Scientist: The target is a bacterial ASCH domain-containing protein: MSFSITTEQIKSGTKDVTRRSGWIFLKPGDLIRPVLKAMGLRPGEKIQALRAPIRIVAVRREPLRAMLDDLDYGYDEVRREGYEGHAQYGHPDAWVRMFCASHKGATPDSLITRIEFEYTDIED

The starting minibinder is: HLHVRIVVKVPLSEPNEALEAYIARELREVVEELGGRLDPSEIIRRAIEIMGVEVSEVEYVLSKDGSELKINFVAKDGVEYDVLIEVSDEQ

Here is the predicted structure of the unmutated complex.
């Protein structure tokens, strides 16, 4: 699973939620290795694992606007996404706009995949 | 007998049952050619050919026993495709 924007938050373990437009088939217990970039590598560039696998804790389809409709929830989710204190996107409104700008077809009414995960020490 | 279940979805689009069924049918043939062995690299390569889209990202989860493969494709235009493949032997 690629974390090219929240790379440092994955390395430090401060992020425990990720929102994706897909991945609807993930289930609790699935193990996924977080990587910097899965495709689009330049010549000589290799897939870079960020840490040991994450374990999926919960998966649900949720309207993106849920972060706007309840701002206590929205700010907590911004923190869990790893954006607490972010100058541009540390607010639910800005975070939701960023998501829609980067995901074709996404609107605040879109059902998106909210993935909650935990870190592991599994070595492969 | 090999049982293969394949589900294809495009999460942010209106359901397109004909397209989803076409991709699933073609991928079933690929899985059968592989004898039910879920080889992520080969299945992903064939899926991209079947879907006929340029893909910018692809990621997968293969179950520990190798019986379940989940794939997320991100096309160059930003459209995501989710594929679930489950394989079991009929007893």
């Amino acid at each position: 699973m690629s974390f090219s924007i929240t790379t440092e938050q994955i390395k430090s373990g401060t992020k425990d939620v990720t929102r994706r437009s897909g991945w609807i088939f993930l289930k609790p217990g699935d193990l996924i290795r977080p990587v910097l970039k899965a495709m689009g590598l330049r010549p000589g560039e290799k897939i870079q694992a960020l840490r040991a696998p994450i374990r999926i804790v919960a998966v649900r389809r949720e309207p993106l606007r849920a972060m706007l409709d309840d701002l206590d929830y929205g700010y907590d989710e911004v923190r869990r996404e790893g954006y607490e204190g972010h100058a541009q996107y540390g607010h639910p409104d800005a975070w939701v706009r960023m998501f829609c700008a980067s995901h074709k077809g996404a609107t605040p009414d879109s059902l998106i995949t909210r993935i909650e995960f935990e870190y592991t020490d599994i070595e492969d | 007998h090999l049982h293969v279940r394949i589900v294809v979805k495009v999460p942010l689009s209106e359901p397109n049952e004909a397209l989803e069924a076409y991709i699933a049918r073609e991928l079933r043939e690929v899985v059968e050619e592989l004898g039910g062995r879920l080889d992520p690299s080969e299945i992903i390569r064939r899926a991209i050919e079947i879907m006929g889209v340029e893909v910018s990202e692809v990621e997968y989860v293969l179950s520990k026993d190798g019986s379940e493969l989940k794939i997320n494709f991100v096309a160059k235009d930003g459209v995501e495709y989710d594929v679930l493949i489950e394989v079991s032997d009929e007893q």

All structures and effects here come from computation, and none from experiment.

The first design is E80S+L84D. Binder Glu80 hydrogen-bonds to target Ser21 and the Gly22 backbone, and binder Leu84 rests on target Phe25. Do these edits weaken binding?

Colleague: Yes, they are predicted to. Ser80 touches Ser21 but loses both hydrogen bonds. Asp84 still meets Phe25, though a charge probably suits that nonpolar ring poorly. We keep the starting design.

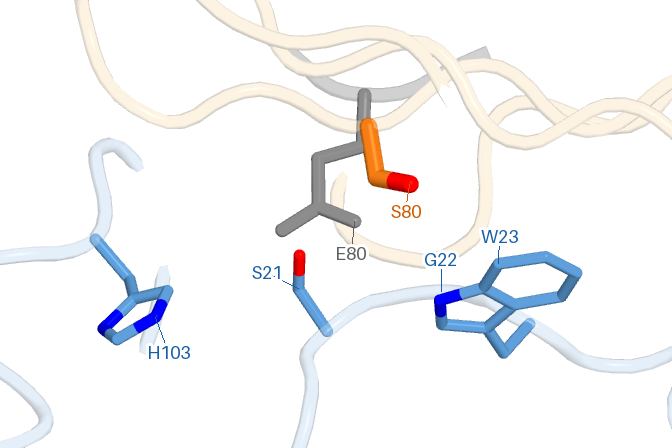
E80S beside target Ser21, Gly22 and Trp23, with the old side chain gray, the new one orange and target residues blue. Each close-up shows one of several predicted models, with close polar atoms joined by dashes; the discussion ignores those that don't recur across predictions.

Scientist: S56T+E80Q+L84V changes those two again, plus binder Ser56, which grazes target Met39. Does it improve or worsen binding?

Colleague: It worsens predicted binding greatly. Gln80 keeps both hydrogen bonds, Val84 still meets Phe25, and Thr56 only brushes the target, so the contacts don't explain the drop.

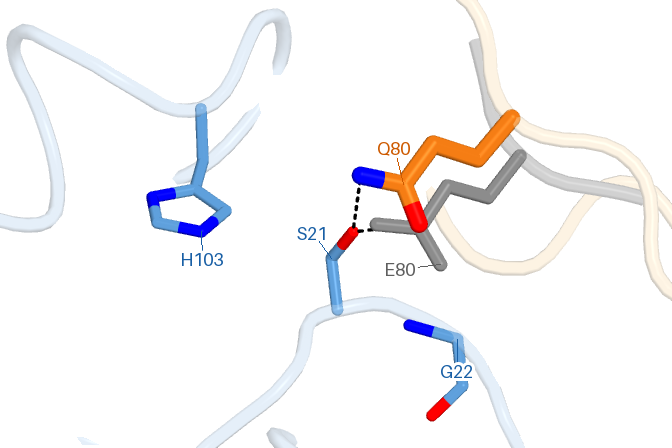
E80Q near target Ser21, Gly22 and His103.

Scientist: In E57D+E80A, binder Glu57 starts out just brushing target Ser2 and Met39. True or false: binding changes very little.

Colleague: True, as modelled. Ala80 gives up the glutamate's hydrogen bonds, while Asp57 gains one to target Ser2 and binder Asn72 gains one to target Trp23. These may offset each other. The start remains the working design.

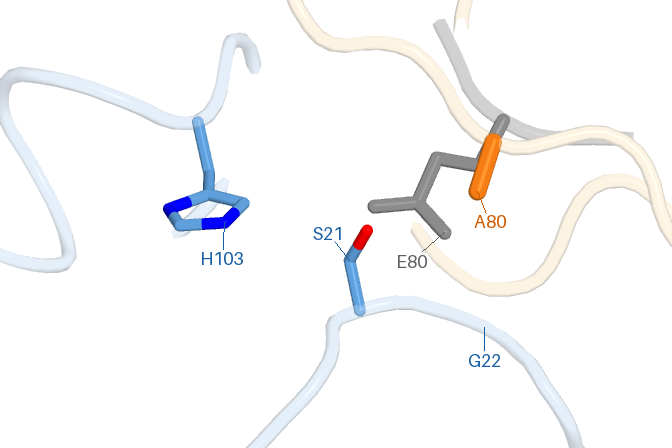
E80A near target Ser21, Gly22 and His103.

Scientist: E57F+N72L+L84F replaces binder Glu57, Leu84 and Asn72, which lies against target Trp23. Does it weaken binding?

Colleague: Yes, in the prediction. Phe57 reaches target Ala38, and Leu72 and Phe84 keep their predecessors' partners, but binder Asp82 stops packing against Trp23. Extra hydrophobic bulk seems insufficient here, and we drop these edits.

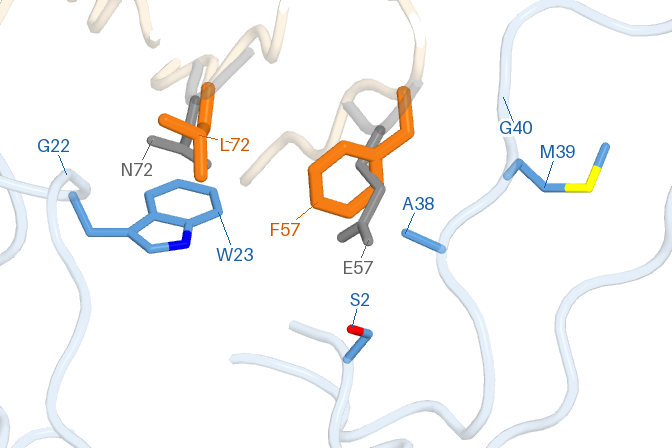
E57F and N72L with target Ser2, Trp23, Ala38 and Met39.

Scientist: Next is E59V+K70R+N72W. Besides Asn72, it replaces binder Glu59, which touches target Met1, Ser2, Trp23 and Ala38, and binder Lys70, which bonds to target Asp30 and the Phe25 backbone. Better or worse?

Colleague: Worse, by the prediction, and the binder docks differently. Val59 meets target Met1, Trp23 and Ile32, and Trp72 meets Phe25, Asp30 and Ile32. Arg70 finds no steady partner, so losing the lysine's salt bridge and hydrogen bond may contribute.

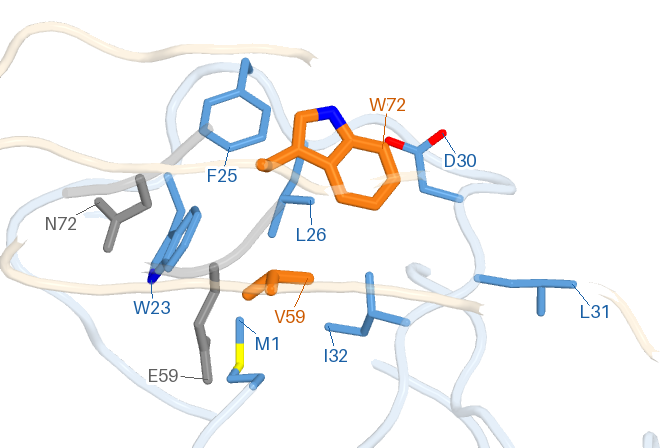
E59V and N72W with target Met1, Trp23, Phe25, Asp30 and Ile32.

Scientist: Take L12N+L19R+E90L. Binder Leu12 touches target Ser21 and Ala106, while Leu19 and Glu90 have no steady target contact. True or false: binding hardly changes.

Colleague: False; predicted binding improves, and this becomes the working design. Asn12 only grazes Ser21, and Arg19 and Leu90 engage nothing. Binder Pro11 gains a backbone hydrogen bond to target Arg61, but other contacts disappear, so the cause is unclear.

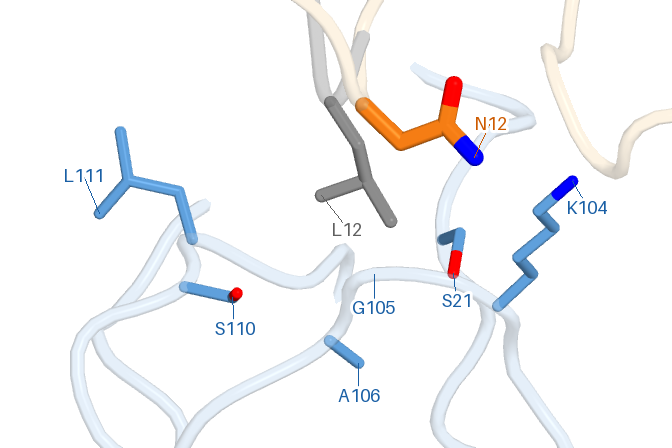
L12N near target Ser21, Lys104 and Ala106.

Scientist: On that background comes P11F+E54P. Binder Pro11 contacts target Gly22 and Arg61, and binder Glu54 has no steady partner. Does this weaken binding?

Colleague: Yes, sharply, in the model. Phe11 covers target Ser21, Gly22 and Ile24, and Pro54 skims Met39. The pose shifts, and binder Glu59 loses its hydrogen bonds to target Ser2. Proline's rigidity could distort the binder loop, but neither edit is isolated. We keep neither.

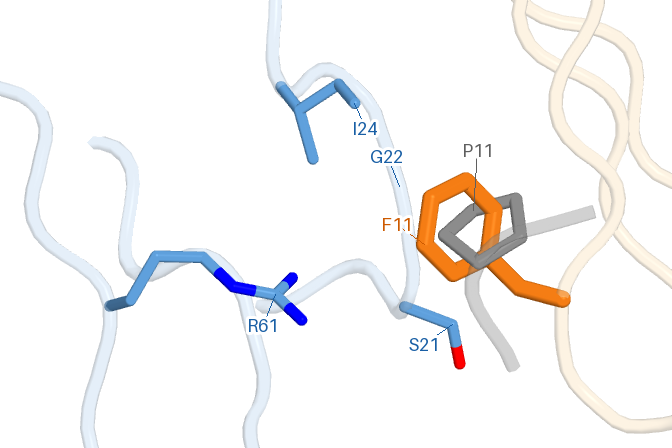
P11F with target Ser21, Gly22, Ile24 and Arg61, the old binder overlaid on the new pose.

Scientist: What about E59K+L84Y? Binder Glu59 hydrogen-bonds to target Met1 and Ser2 and touches Trp23 and Ala38, and Leu84 sits on Phe25. Does binding improve or worsen?

Colleague: It is predicted to improve, so both edits join the working design. The pose shifts, placing Lys59 against target Trp23, Ile32 and Pro34, though near the like charge of Arg20. Tyr84 rests on Phe25, and binder Ser41 now contacts target Lys46 and Ile47. The new seating may outweigh the repulsion. Aromatic contact alone is a doubtful explanation, since the Phe84 design fared worse.

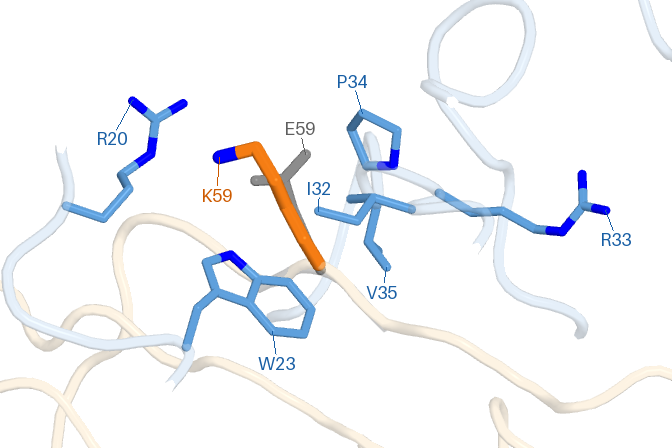
E59K with target Arg20, Trp23, Ile32 and Pro34, the old binder overlaid on the new pose.

Scientist: Now E42M+R45H+E54Q. Binder Arg45 lies along target Leu41, Arg42 and Pro43. Binder Glu42 brushes Pro43 and Gly44, and Glu54 brushes Met39. True or false: binding stays much the same.

Colleague: False; computed binding deteriorates. His45 just reaches Leu41, while Met42 and Gln54 lose touch. Histidine may be too short to cover that target loop, so the working design stands.

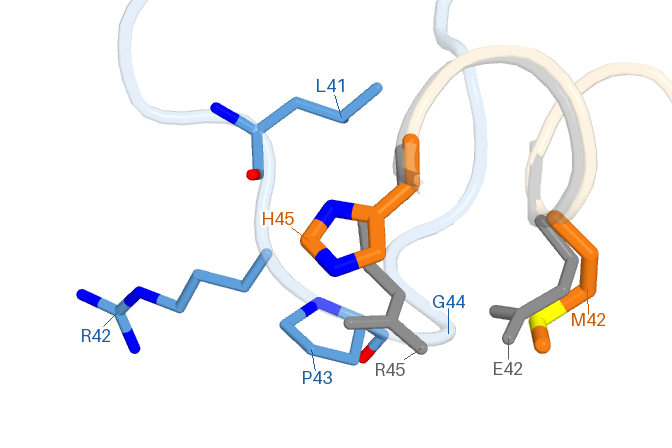
R45H and E42M beside target Leu41, Arg42, Pro43 and Gly44.

Scientist: Consider Y60H+V83T. Binder Tyr60 pairs backbones with target Arg33 and lies against Arg33, Val35 and Ile47. Binder Val83 skims target Phe25. Do the edits weaken binding?

Colleague: Yes, predicted binding falls steeply, with no reliable placement from which to read new contacts. The smaller, more polar histidine may cover that patch poorly, or Thr83 may unsettle its strand.

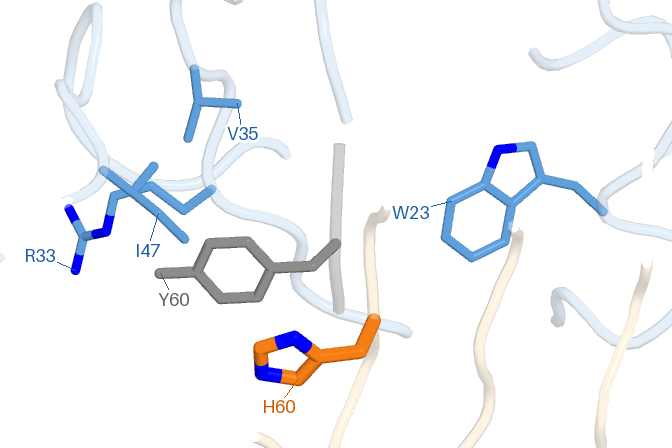
Y60H with target Arg33, Val35 and Ile47.

Scientist: In I44D+N72K, binder Ile44 lightly touches target Val35 and Ile47, and Asn72 meets Trp23. Is binding better or worse?

Colleague: Far worse, as predicted, and the docking is uncertain. Both edits put charge beside largely nonpolar side chains, which could be costly.

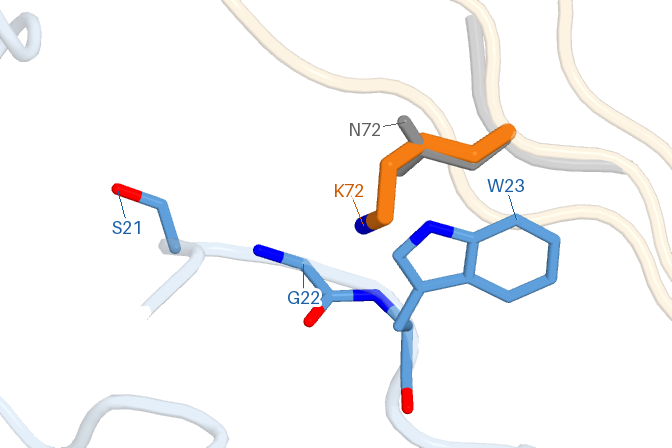
N72K near target Ser21, Gly22 and Trp23, overlaid on the earlier design's pose.

Scientist: Then P40N+V53F+E80A. Binder Pro40 grazes target Ile47, Val53 grazes Met39, and Glu80 contacts Ser21 and Gly22. True or false: little changes.

Colleague: False; modelled binding deteriorates badly, and no dependable pose emerges. E80A appeared in a neutral design earlier, which casts suspicion on the other two edits, although the background has changed.

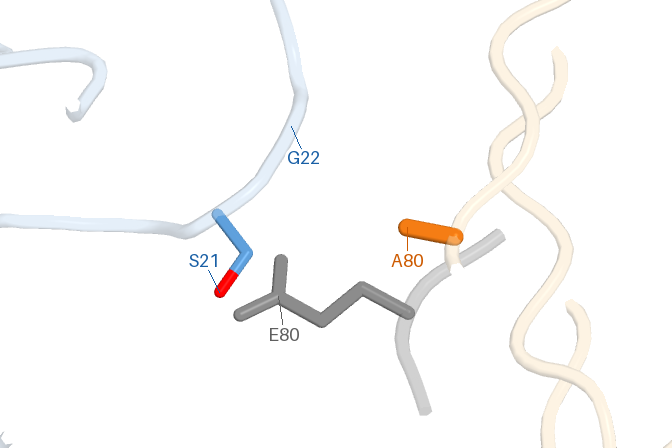
E80A beside target Ser21 and Gly22.

Scientist: I44Y+V53T also replaces binder residues with only glancing contacts, Ile44 at target Val35 and Ile47, and Val53 at Met39. Does it weaken binding?

Colleague: Yes, a large loss is predicted, without a trustworthy pose. Such light contacts don't explain it. These residues might instead support the binder's own shape.

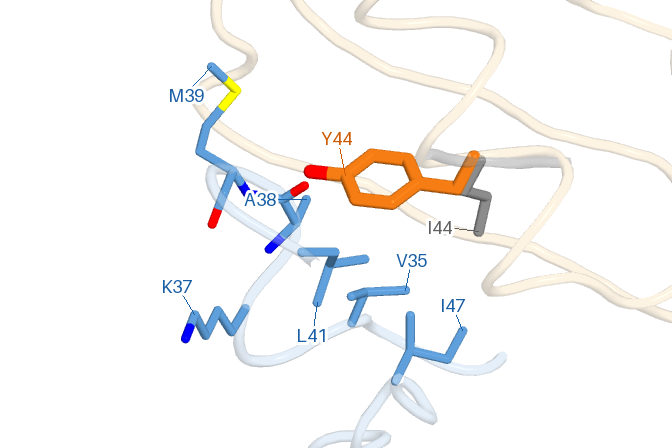
I44Y near target Val35, Ala38 and Ile47, overlaid on the earlier design's pose.

Scientist: I44V+R45K+N72S shortens binder Ile44 near target Val35, Arg45 along target Leu41 to Pro43, and Asn72 at Trp23. Does binding improve or worsen?

Colleague: It is expected to worsen greatly, and the binder's position is unresolved. Even these mild swaps fare badly together. Designs with aspartate, tyrosine or valine at 44 all suffer, hinting at a need for isoleucine's shape, though each carries other edits.

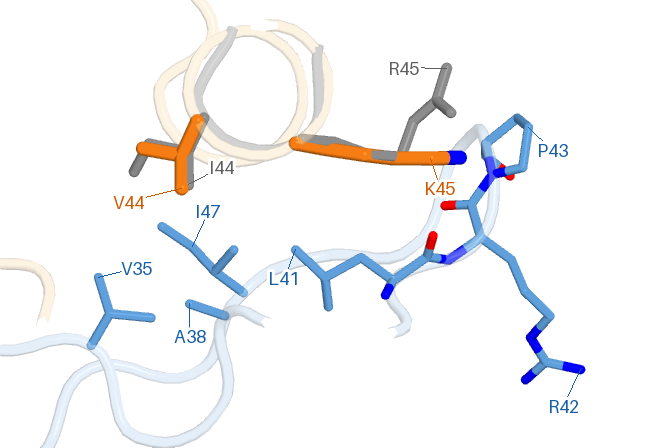
R45K and I44V near target Val35, Leu41, Arg42 and Pro43, overlaid on the earlier design's pose.

Scientist: Next, V58L+K70V+D82L. Binder Val58 pairs backbones with target Val35, Lys70 bonds to Phe25 and Asp30, and Asp82 hydrogen-bonds to the Trp23 and Ile24 backbone. True or false: binding is little affected.

Colleague: False; predicted binding drops heavily, with no convincing placement. Valine and leucine side chains cannot supply the polar bonds of Lys70 and Asp82, a likely cause. We still keep the design from E59K+L84Y.

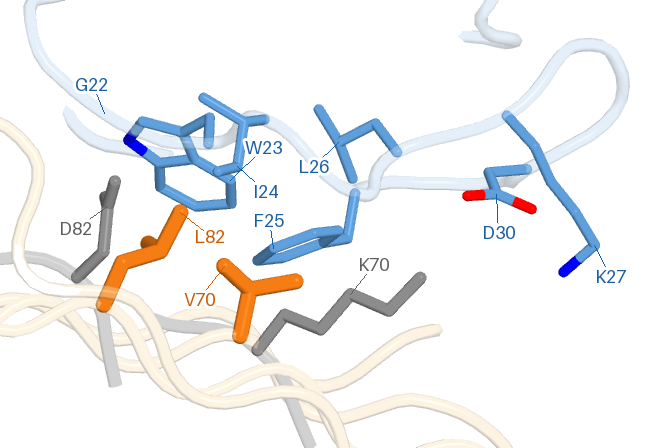
D82L and K70V with target Trp23, Ile24, Phe25 and Asp30.

Scientist: Take P11F+K59E. Binder Pro11 now touches target Ser21, Gly22 and Ile24, and Lys59 lies against Trp23, Ile32 and Pro34, near Arg20. Do these edits weaken binding?

Colleague: No, they are predicted to strengthen it, and both are kept. Phe11 retains the proline's partners. Glu59 keeps the lysine's packing, forms a salt bridge with Arg20 and hydrogen-bonds to Trp23. Turning repulsion into attraction plausibly helps, though Phe11 may contribute too. Its earlier poor showing evidently depended on Pro54 or the different background.

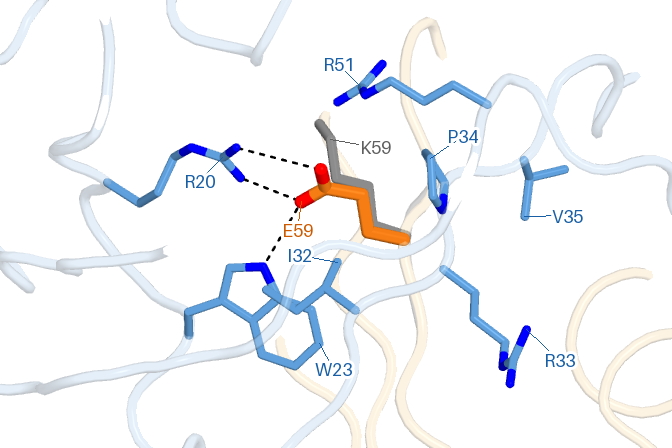
K59E with target Arg20, Trp23, Ile32 and Pro34.

Scientist: Which design is best overall?

Colleague: That one, with far better predicted binding than the start and a confidently modelled interface. It carries P11F+L12N+L19R+L84Y+E90L, with Glu59 restored but differently seated: HLHVRIVVKVFNSEPNEAREAYIARELREVVEELGGRLDPSEIIRRAIEIMGVEVSEVEYVLSKDGSELKINFVAKDGVEYDVYIEVSDLQ

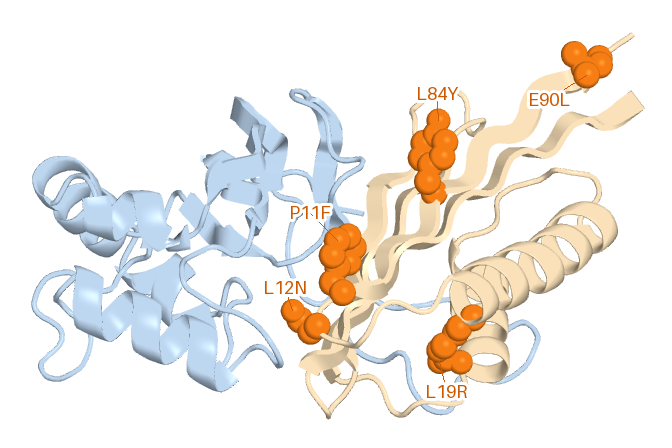
The final complex, with the target pale blue, the binder pale orange and side chains that differ from the start as orange spheres.

Scientist: So what does this target want from a binder?

Colleague: The predictions favor a binder strand that pairs, through Val58 and Tyr60, with the backbone of target Val35 and Arg33, with the tyrosine ring also covering target Ile47. Between them, an acidic side chain at binder 59 complements target Arg20.

Along the target loop from Ser21 to Phe25, they favor a mix of polar and nonpolar groups. Binder Asp82 and Lys70 hydrogen-bond to its backbone, and Lys70 also pairs with target Asp30. Binder Phe11, Val7 and Tyr84 supply nonpolar cover, and Asn72 sits against target Trp23. Binder Glu80 adds hydrogen bonds but may be less essential. On the binder's helix, Ser41 bonds to the target Ile47 backbone, and the long Arg45 spans target Leu41 to Pro43.

They discourage making binder 70 and 82 hydrophobic, shortening Arg45, replacing Tyr60 with histidine, and treating lightly touching Ile44 and Val53 as free to vary. Since every design combines edits, each single-position preference remains an inference.